# Substitutions in a nanobody designed against a bacterial SnoaL-like protein

The target was a bacterial SnoaL-like domain-containing protein.

Target sequence: MLKQLTQDYIKAFGTKDINAISNMLCTDFTLCDPEIKKNAVNGIQGKEACLKAMQGIFDGCKALNFKARNIFVCENTTLIEFSLQIDSVLLEGVDIIEWEKSNETFLMKELRAYLDMPKG

Starting nanobody, numbered sequentially along the chain: EVQLVESGGGLVQPGGSLRLSCAASGFTFSKFWMSWVRQAPGKGLEWIGRIKTDGTTNYNPSLESLVTISRDNSKNTLYLQMNSLRAEDTATYYCARELYLGGGGYSIMNYWGQGTTVTVSS

In silico complex, binder last:
Amino acid sequence: MLKQLTQDYIKAFGTKDINAISNMLCTDFTLCDPEIKKNAVNGIQGKEACLKAMQGIFDGCKALNFKARNIFVCENTTLIEFSLQIDSVLLEGVDIIEWEKSNETFLMKELRAYLDMPKG
Amino acid sequence: EVQLVESGGGLVQPGGSLRLSCAASGFTFSKFWMSWVRQAPGKGLEWIGRIKTDGTTNYNPSLESLVTISRDNSKNTLYLQMNSLRAEDTATYYCARELYLGGGGYSIMNYWGQGTTVTVSS
């Protein structure tokens, strides 16, 4: 189940489908990058703030292509080894998604992104 | 279509000053962070600094005393003021639009201008 839900997230993000993403998030969902500056501990807190941030990404590019090289599943955690093309920029990295059981499905509780950032 | 066009480059003597401009079109300029980047002949890209939507700036520490970045949102224009220019400041200067990736302050530069060349020579 979690592998399919993770694939659904990949498709929704890659097609800029903010409504599909919204239906996948816990109300207290968080989006963070633990590697940035090491001083930025919390990232973006809350479903609405995270959706606003994702919408900002969608509005800020013409071409968006999000692909998984691998998807790993361990208990309620999934990992995407990804490539993300944003216009002329190619990013690679790992998204770690913590899922929380909700009724007969799962919702995303936290996404931790680890990007191979360009130097500069 | 997003376009960034740099201007104001040219030949300048050591110790001189120069202001570069970047004319932006095809997007809501006031909603985006903007950066300046330079590339000296035969060298890699060197980030100069950025200006955020609220007008605050971040600079490459090695260049901070030599440059000032500003913007005029009413004219959709980004500026780079450079002072006390030296031969090593000879480079092609690019403006770029940043896209914030959330989470912890990551950004990328997904749209670039074509560059304007500054030559510092006596």

Binding was never measured, and all structures and outcomes described here are computational predictions.

## L101I

Leu101, in the nanobody's CDR3, lay against target Ile57 and was replaced with isoleucine. The substitution was predicted to improve binding, and the variant became the template, the design on which further substitutions were made.

Ile101 kept the Ile57 contact and also reached target Leu115. Nearby, the backbone of binder Gly103, Gly104 and Gly105 gained hydrogen bonds to target Asp33, while binder Tyr106 lost its own bond to that residue. Isoleucine branches closer to the backbone than leucine, which may have reshaped the loop while preserving hydrophobic packing.

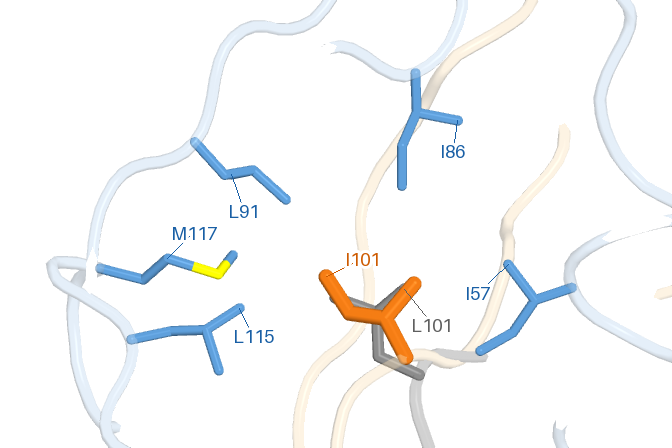
L101I near target Ile57, Ile86, Leu91, Leu115 and Met117, with the old side chain gray, the new one orange and target residues blue. Throughout, dashed lines are the polar contacts of just the one model drawn; the description keeps to bonds found in a majority of the models.

## W33S/Y100F

Trp33 in CDR1, which had no consistent target contact, became serine, and Tyr100 in CDR3, which grazed target Ile57, became phenylalanine. This variant outperformed the template in silico by a wide margin, and both substitutions joined L101I in the new template.

Ser33 likewise made no consistent contact, and Phe100 still only brushed Ile57, so the contacts did not explain the gain. An effect on loop conformation was possible, but neither substitution could be credited individually.

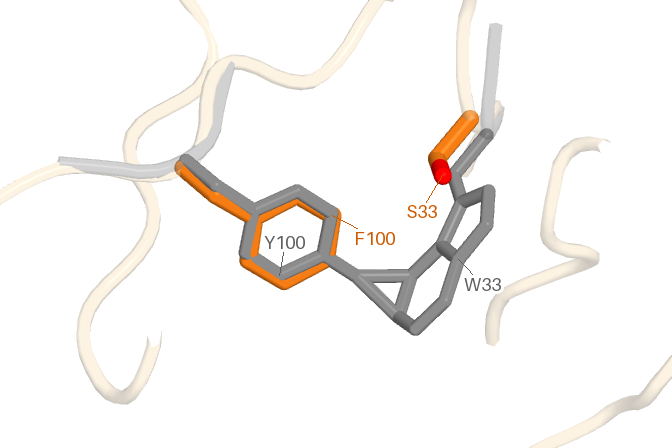
W33S/Y100F, with no target residue near enough to be drawn.

## Y106F

Tyr106 in CDR3 rested against target Asp33, Ile36, Leu115 and Met117 and, in this template, hydrogen-bonded to Glu35. With phenylalanine in its place, the variant was expected to be a much weaker binder and was not retained.

No reliable binding arrangement was predicted. Because phenylalanine lacks only the hydroxyl, that group appeared important, plausibly as a hydrogen-bond donor to the target's acidic loop.

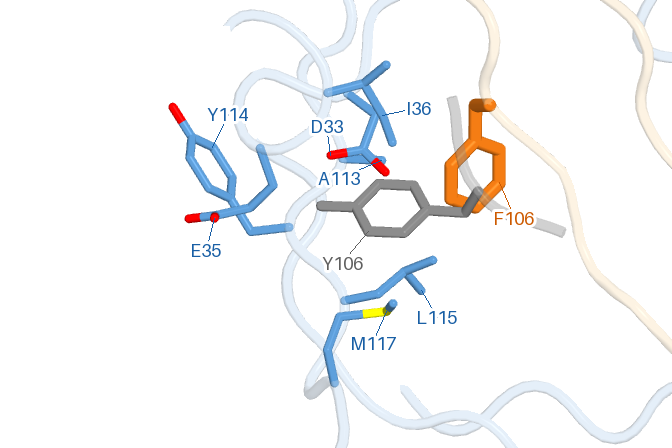
Y106F among target residues including Asp33, Glu35, Ile36, Leu115 and Met117.

## N110E

Glutamate replaced CDR3 Asn110, which hydrogen-bonded to target Asp87 and to the backbone of target Gly60. The change was predicted to be strongly deleterious, and the template kept asparagine.

The modelled complex was too uncertain for contacts to be assigned. Glutamate is longer, lacks the amide's hydrogen-bond donor and would bring a negative charge toward Asp87, any of which could have broken the bridge between the two target residues.

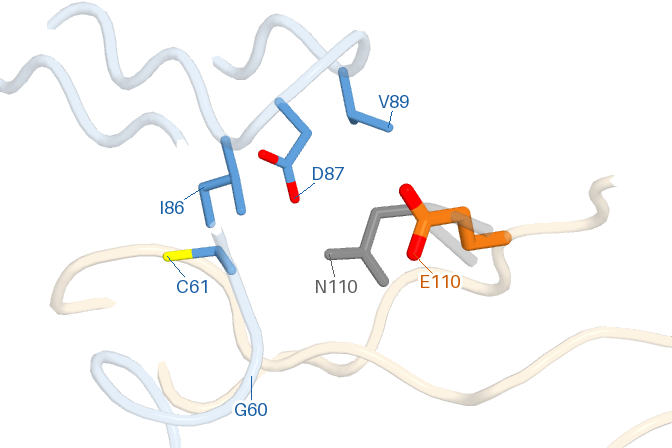
N110E overlaid on the template's pose, beside target Gly60, Cys61, Ile86, Asp87 and Val89.

## F32H

Phe32 in CDR1, which covered Gly60 in a target helix, was changed to histidine. This was predicted to impair binding severely, so the template was unchanged.

The nanobody could no longer be placed with confidence. Glycine leaves the helix backbone exposed, and a nonpolar phenyl ring probably suited that surface better than a smaller, more polar imidazole.

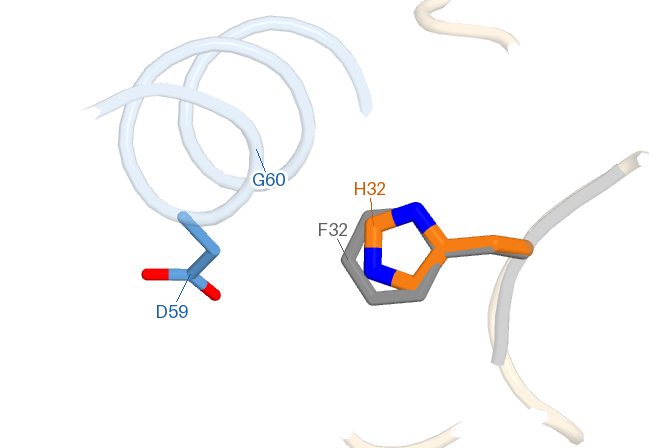
F32H overlaid on the template's pose, next to target Asp59 and Gly60.

## Y106G/N110D

Binder Tyr106, which contacted target Asp33, Glu35, Ile36, Leu115 and Met117, became glycine, while binder Asn110, the link between target Gly60 and Asp87, became aspartate. The pair greatly underperformed the template in silico and was set aside.

The prediction gave no dependable interface. Removal of the aromatic ring and charge repulsion from Asp87 were both plausible causes, which this variant could not separate.

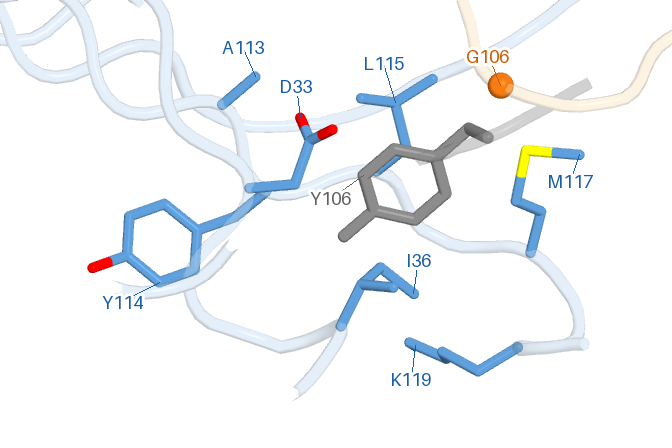
Y106G from the paired variant, overlaid on the template's pose near target Asp33, Ile36, Leu115 and Met117.

## G103V/G105K

Gly103 and Gly105 in CDR3, both hydrogen-bonded through their backbones to target Asp33, were changed to valine and lysine, respectively. A far weaker binder was expected, and both glycines stayed in the template.

Val103 contacted target Leu31, Cys32, Asp33, Gly43 and Ile44, and Lys105 lay against Ile36. However, the backbone bonds from binder positions 103 to 105 disappeared, and binder Tyr106 lost its Ile36 contact while regaining a hydrogen bond to Asp33. The added packing apparently could not replace the backbone's hold on that aspartate.

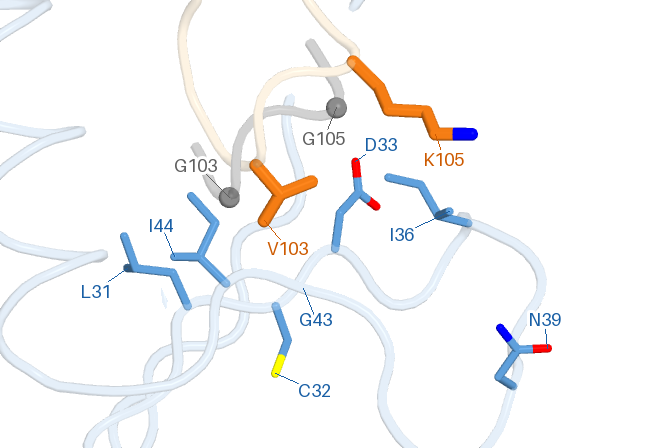
G103V/G105K with target Leu31, Cys32, Asp33, Ile36, Asn39, Gly43 and Ile44.

## R97T/G104N

In CDR3, threonine replaced Arg97, which hydrogen-bonded to the backbone of target Gly60, and asparagine replaced Gly104, whose backbone bonded to target Asp33. Together they were predicted to be highly deleterious, and neither was carried forward.

New contacts could not be established reliably. Threonine was probably too short to reach Gly60, and asparagine may have crowded the glycine-rich turn, although neither was tested alone.

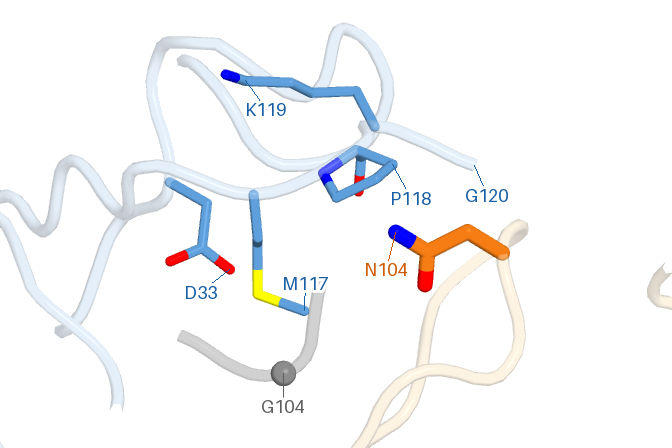
G104N overlaid on the template's pose, with target Asp33, Met117, Pro118, Lys119 and Gly120.

## Y106E/S107G

Binder Tyr106, which spanned the target's Asp33 loop, Leu115 and Met117, became glutamate, and its neighbor Ser107, in marginal contact with Met117, became glycine. The combination was predicted to impair binding greatly and was dropped.

No well-defined complex emerged. Glutamate would put a negative charge near target Asp33 and Glu35 while giving up aromatic packing, and the extra glycine may also have loosened the loop.

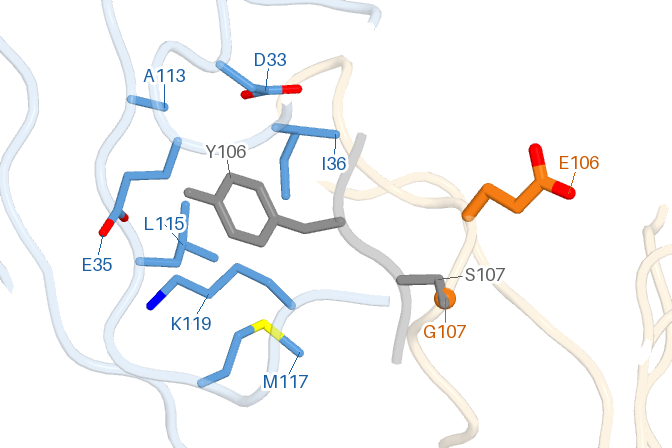
Y106E/S107G overlaid on the template's pose, near target Asp33, Glu35, Ile36, Leu115 and Met117.

## G102L

Gly102 in CDR3, which only skimmed target Leu31, Asp33 and Ala113, was replaced with leucine. In silico, the variant underperformed by a large margin, and the template retained glycine.

Leu102 packed against those residues and target Leu115. Elsewhere, binder Phe32 lost its contact with target Gly60, as did Leu99 with Ile57 and Ile101 with Leu115. The bulkier side chain seemed to gain local packing by displacing other parts of the interface.

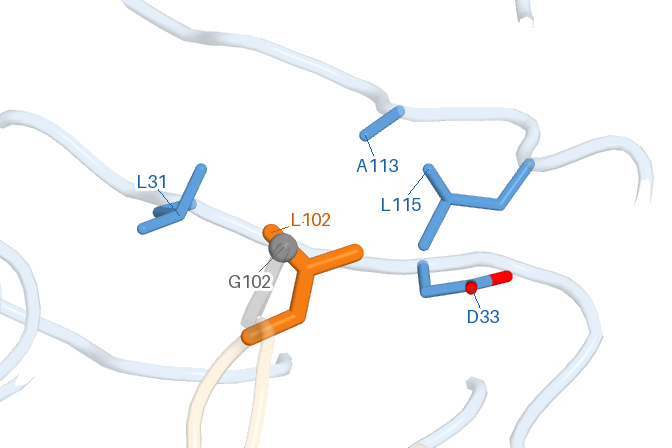
G102L with target Leu31, Asp33, Ala113 and Leu115.

## L99E

Leu99 in CDR3 sat against Ile57 and Gly60 of the target helix and was changed to glutamate. The result was expected to be a much weaker binder and was not adopted.

Its position on the target was uncertain. Burying a carboxylate against this largely nonpolar patch would probably cost hydration without providing a compensating partner.

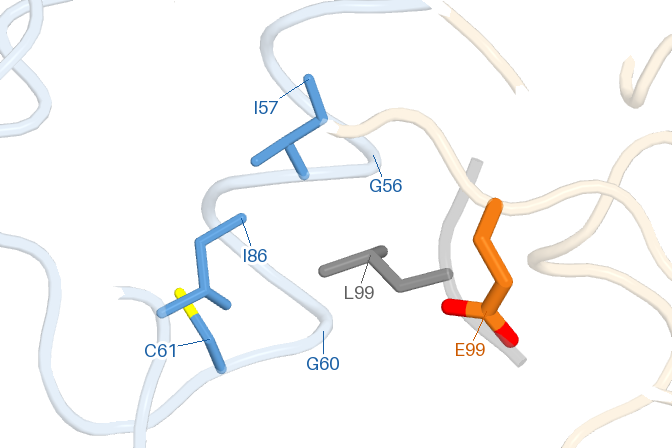
L99E beside target Gly56, Ile57, Gly60, Cys61 and Ile86.

## Y106I/Y111K

Isoleucine replaced binder Tyr106, the partner of target Asp33, Glu35, Ile36, Leu115 and Met117, and lysine replaced CDR3 Tyr111, which leaned on target Asp87. These substitutions were predicted to be very deleterious, leaving the template as it was.

No trustworthy contacts were obtained. Lysine could in principle pair with Asp87, but any such attraction apparently failed to offset the loss of both tyrosines.

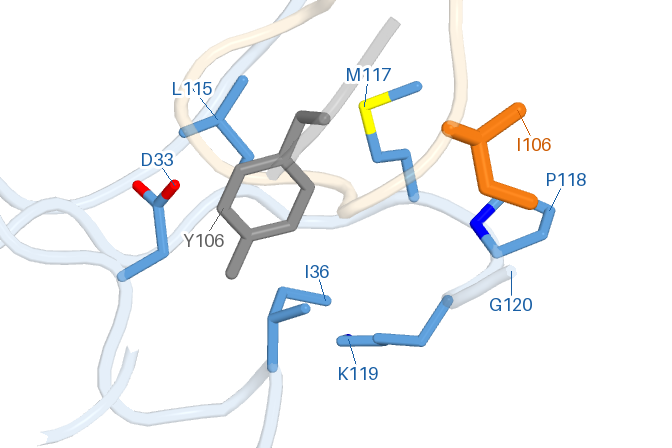
Y106I from the paired variant, overlaid on the template's pose near target Asp33, Ile36, Leu115 and Met117.

## Y106G

Binder Tyr106 alone was changed to glycine, removing the side chain that bonded to target Glu35 and lay against Asp33, Ile36, Leu115 and Met117. The variant underperformed severely in silico and was discarded.

The binding mode was unresolved. Losing this side chain was thus sufficient for a large predicted penalty without N110D, presumably because both packing and the hydrogen bond were forfeited.

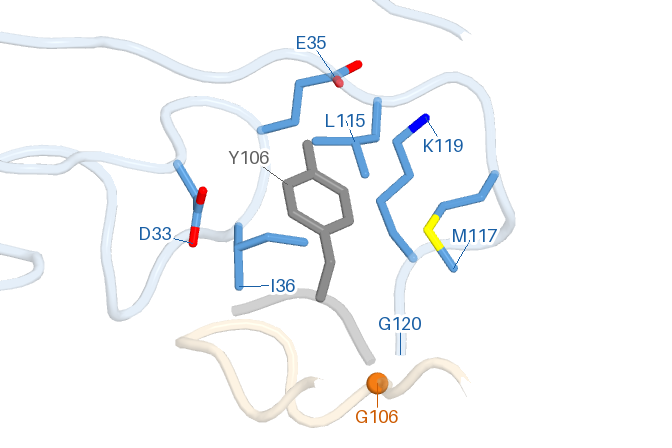
Y106G overlaid on the template's pose, near target Asp33, Glu35, Ile36, Leu115 and Met117.

## F32L/G105H

Binder Phe32, which covered target Gly60, became leucine, and binder Gly105, whose backbone bonded to target Asp33, became histidine. The pair was predicted to impair binding, though less drastically than the preceding variant, and was not kept.

Leu32 made only a glancing contact with Gly60. His105 preserved the backbone bond, added a side-chain hydrogen bond to Asp33 and packed against target Asp33, Ile36 and Asn42. Poorer coverage of Gly60 may have outweighed these additions, but a cost from the histidine could not be excluded.

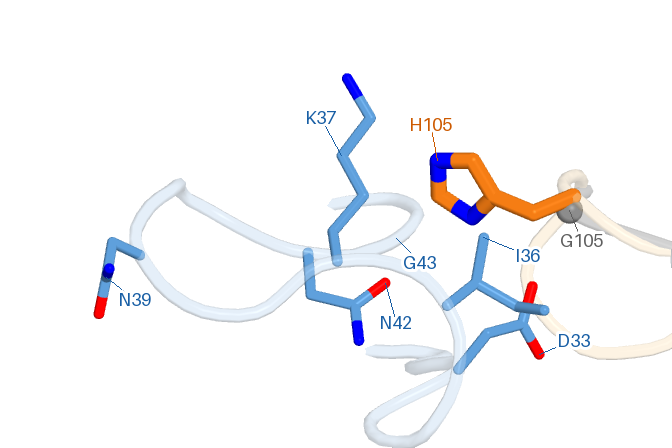
G105H with target Asp33, Ile36, Lys37, Asn39, Asn42 and Gly43.

## Y106I

Isoleucine was introduced on its own at binder Tyr106, whose ring met target Asp33, Ile36, Leu115 and Met117 and whose hydroxyl bonded to Glu35. This variant was expected to be a far weaker binder than the template and was not retained.

It yielded no convincing complex, even with binder Tyr111 intact. As with phenylalanine, hydrophobicity alone appeared insufficient at position 106.

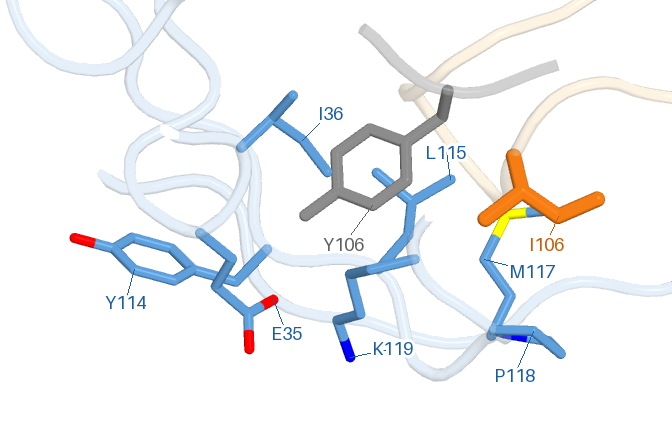
Y106I overlaid on the template's pose, near target Glu35, Ile36, Tyr114, Leu115 and Met117.

## Y111S

Binder Tyr111, which rested on target Asp87, was replaced with serine. The substitution was predicted to be strongly deleterious, and the template kept tyrosine.

The interface could not be modelled with confidence. Serine offers a hydroxyl but little surface, suggesting that the ring mattered, either by covering Asp87 or by supporting the base of CDR3.

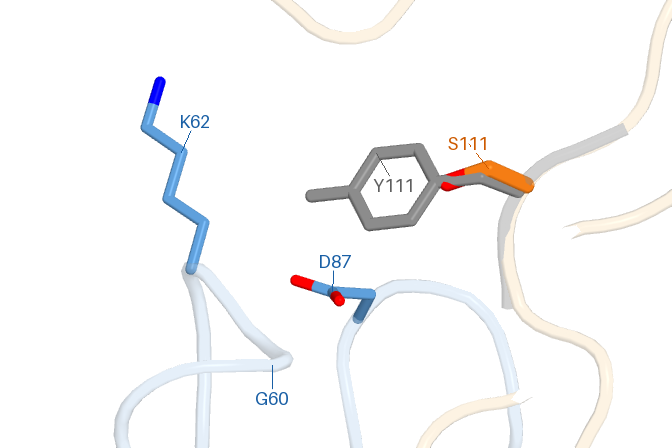
Y111S overlaid on the template's pose, with target Gly60, Lys62 and Asp87.

## W33S/Y100F/L101I and the target's preferences

The best design overall carried W33S/Y100F/L101I. It was expected to be a much stronger binder than the starting nanobody, and its interface was predicted with confidence, although CDR2 Lys52 lay near the like-charged target Lys38.

Final sequence: EVQLVESGGGLVQPGGSLRLSCAASGFTFSKFSMSWVRQAPGKGLEWIGRIKTDGTTNYNPSLESLVTISRDNSKNTLYLQMNSLRAEDTATYYCARELFIGGGGYSIMNYWGQGTTVTVSS

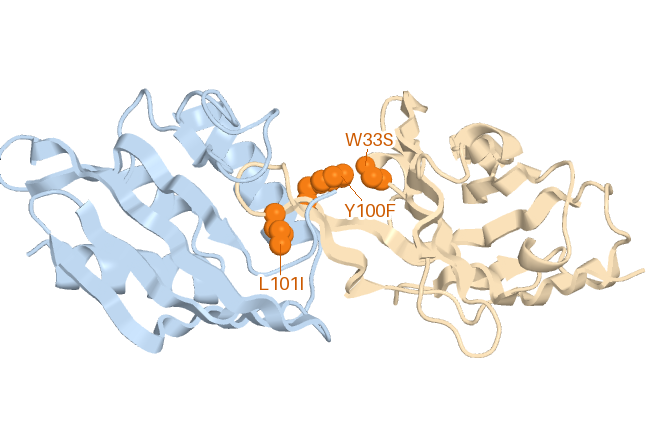
The whole final complex, with the target pale blue, the binder pale orange and the side chains of W33S/Y100F/L101I as orange spheres.

The predictions favored an interface carried mainly by CDR3. Nonpolar binder residues covered the target helix, with Phe32 on Gly60, Leu99 on Ile57 and Gly60, and Ile101 linking Ile57 to Leu115. Binder Ile108, which was never varied, met target Ile86, Val89 and Leu91. Ser33 and Phe100 were favored together in the binder despite little direct contact.

At the target's acidic loop, the predictions favored binder glycines at 102 to 105, with backbone bonds from 103 to 105 to Asp33, and a tyrosine at 106, supplying both a ring and a hydroxyl. Around target Gly60 and Asp87, they favored a neutral amide at binder position 110, tyrosine at 111 and, on the evidence of a paired change only, arginine at 97. They disfavored acidic side chains at 99, 106 and 110, smaller residues at 32 and 111, every tested replacement of Tyr106, and the tested variants that added bulk to the glycine run, even when it created new contacts.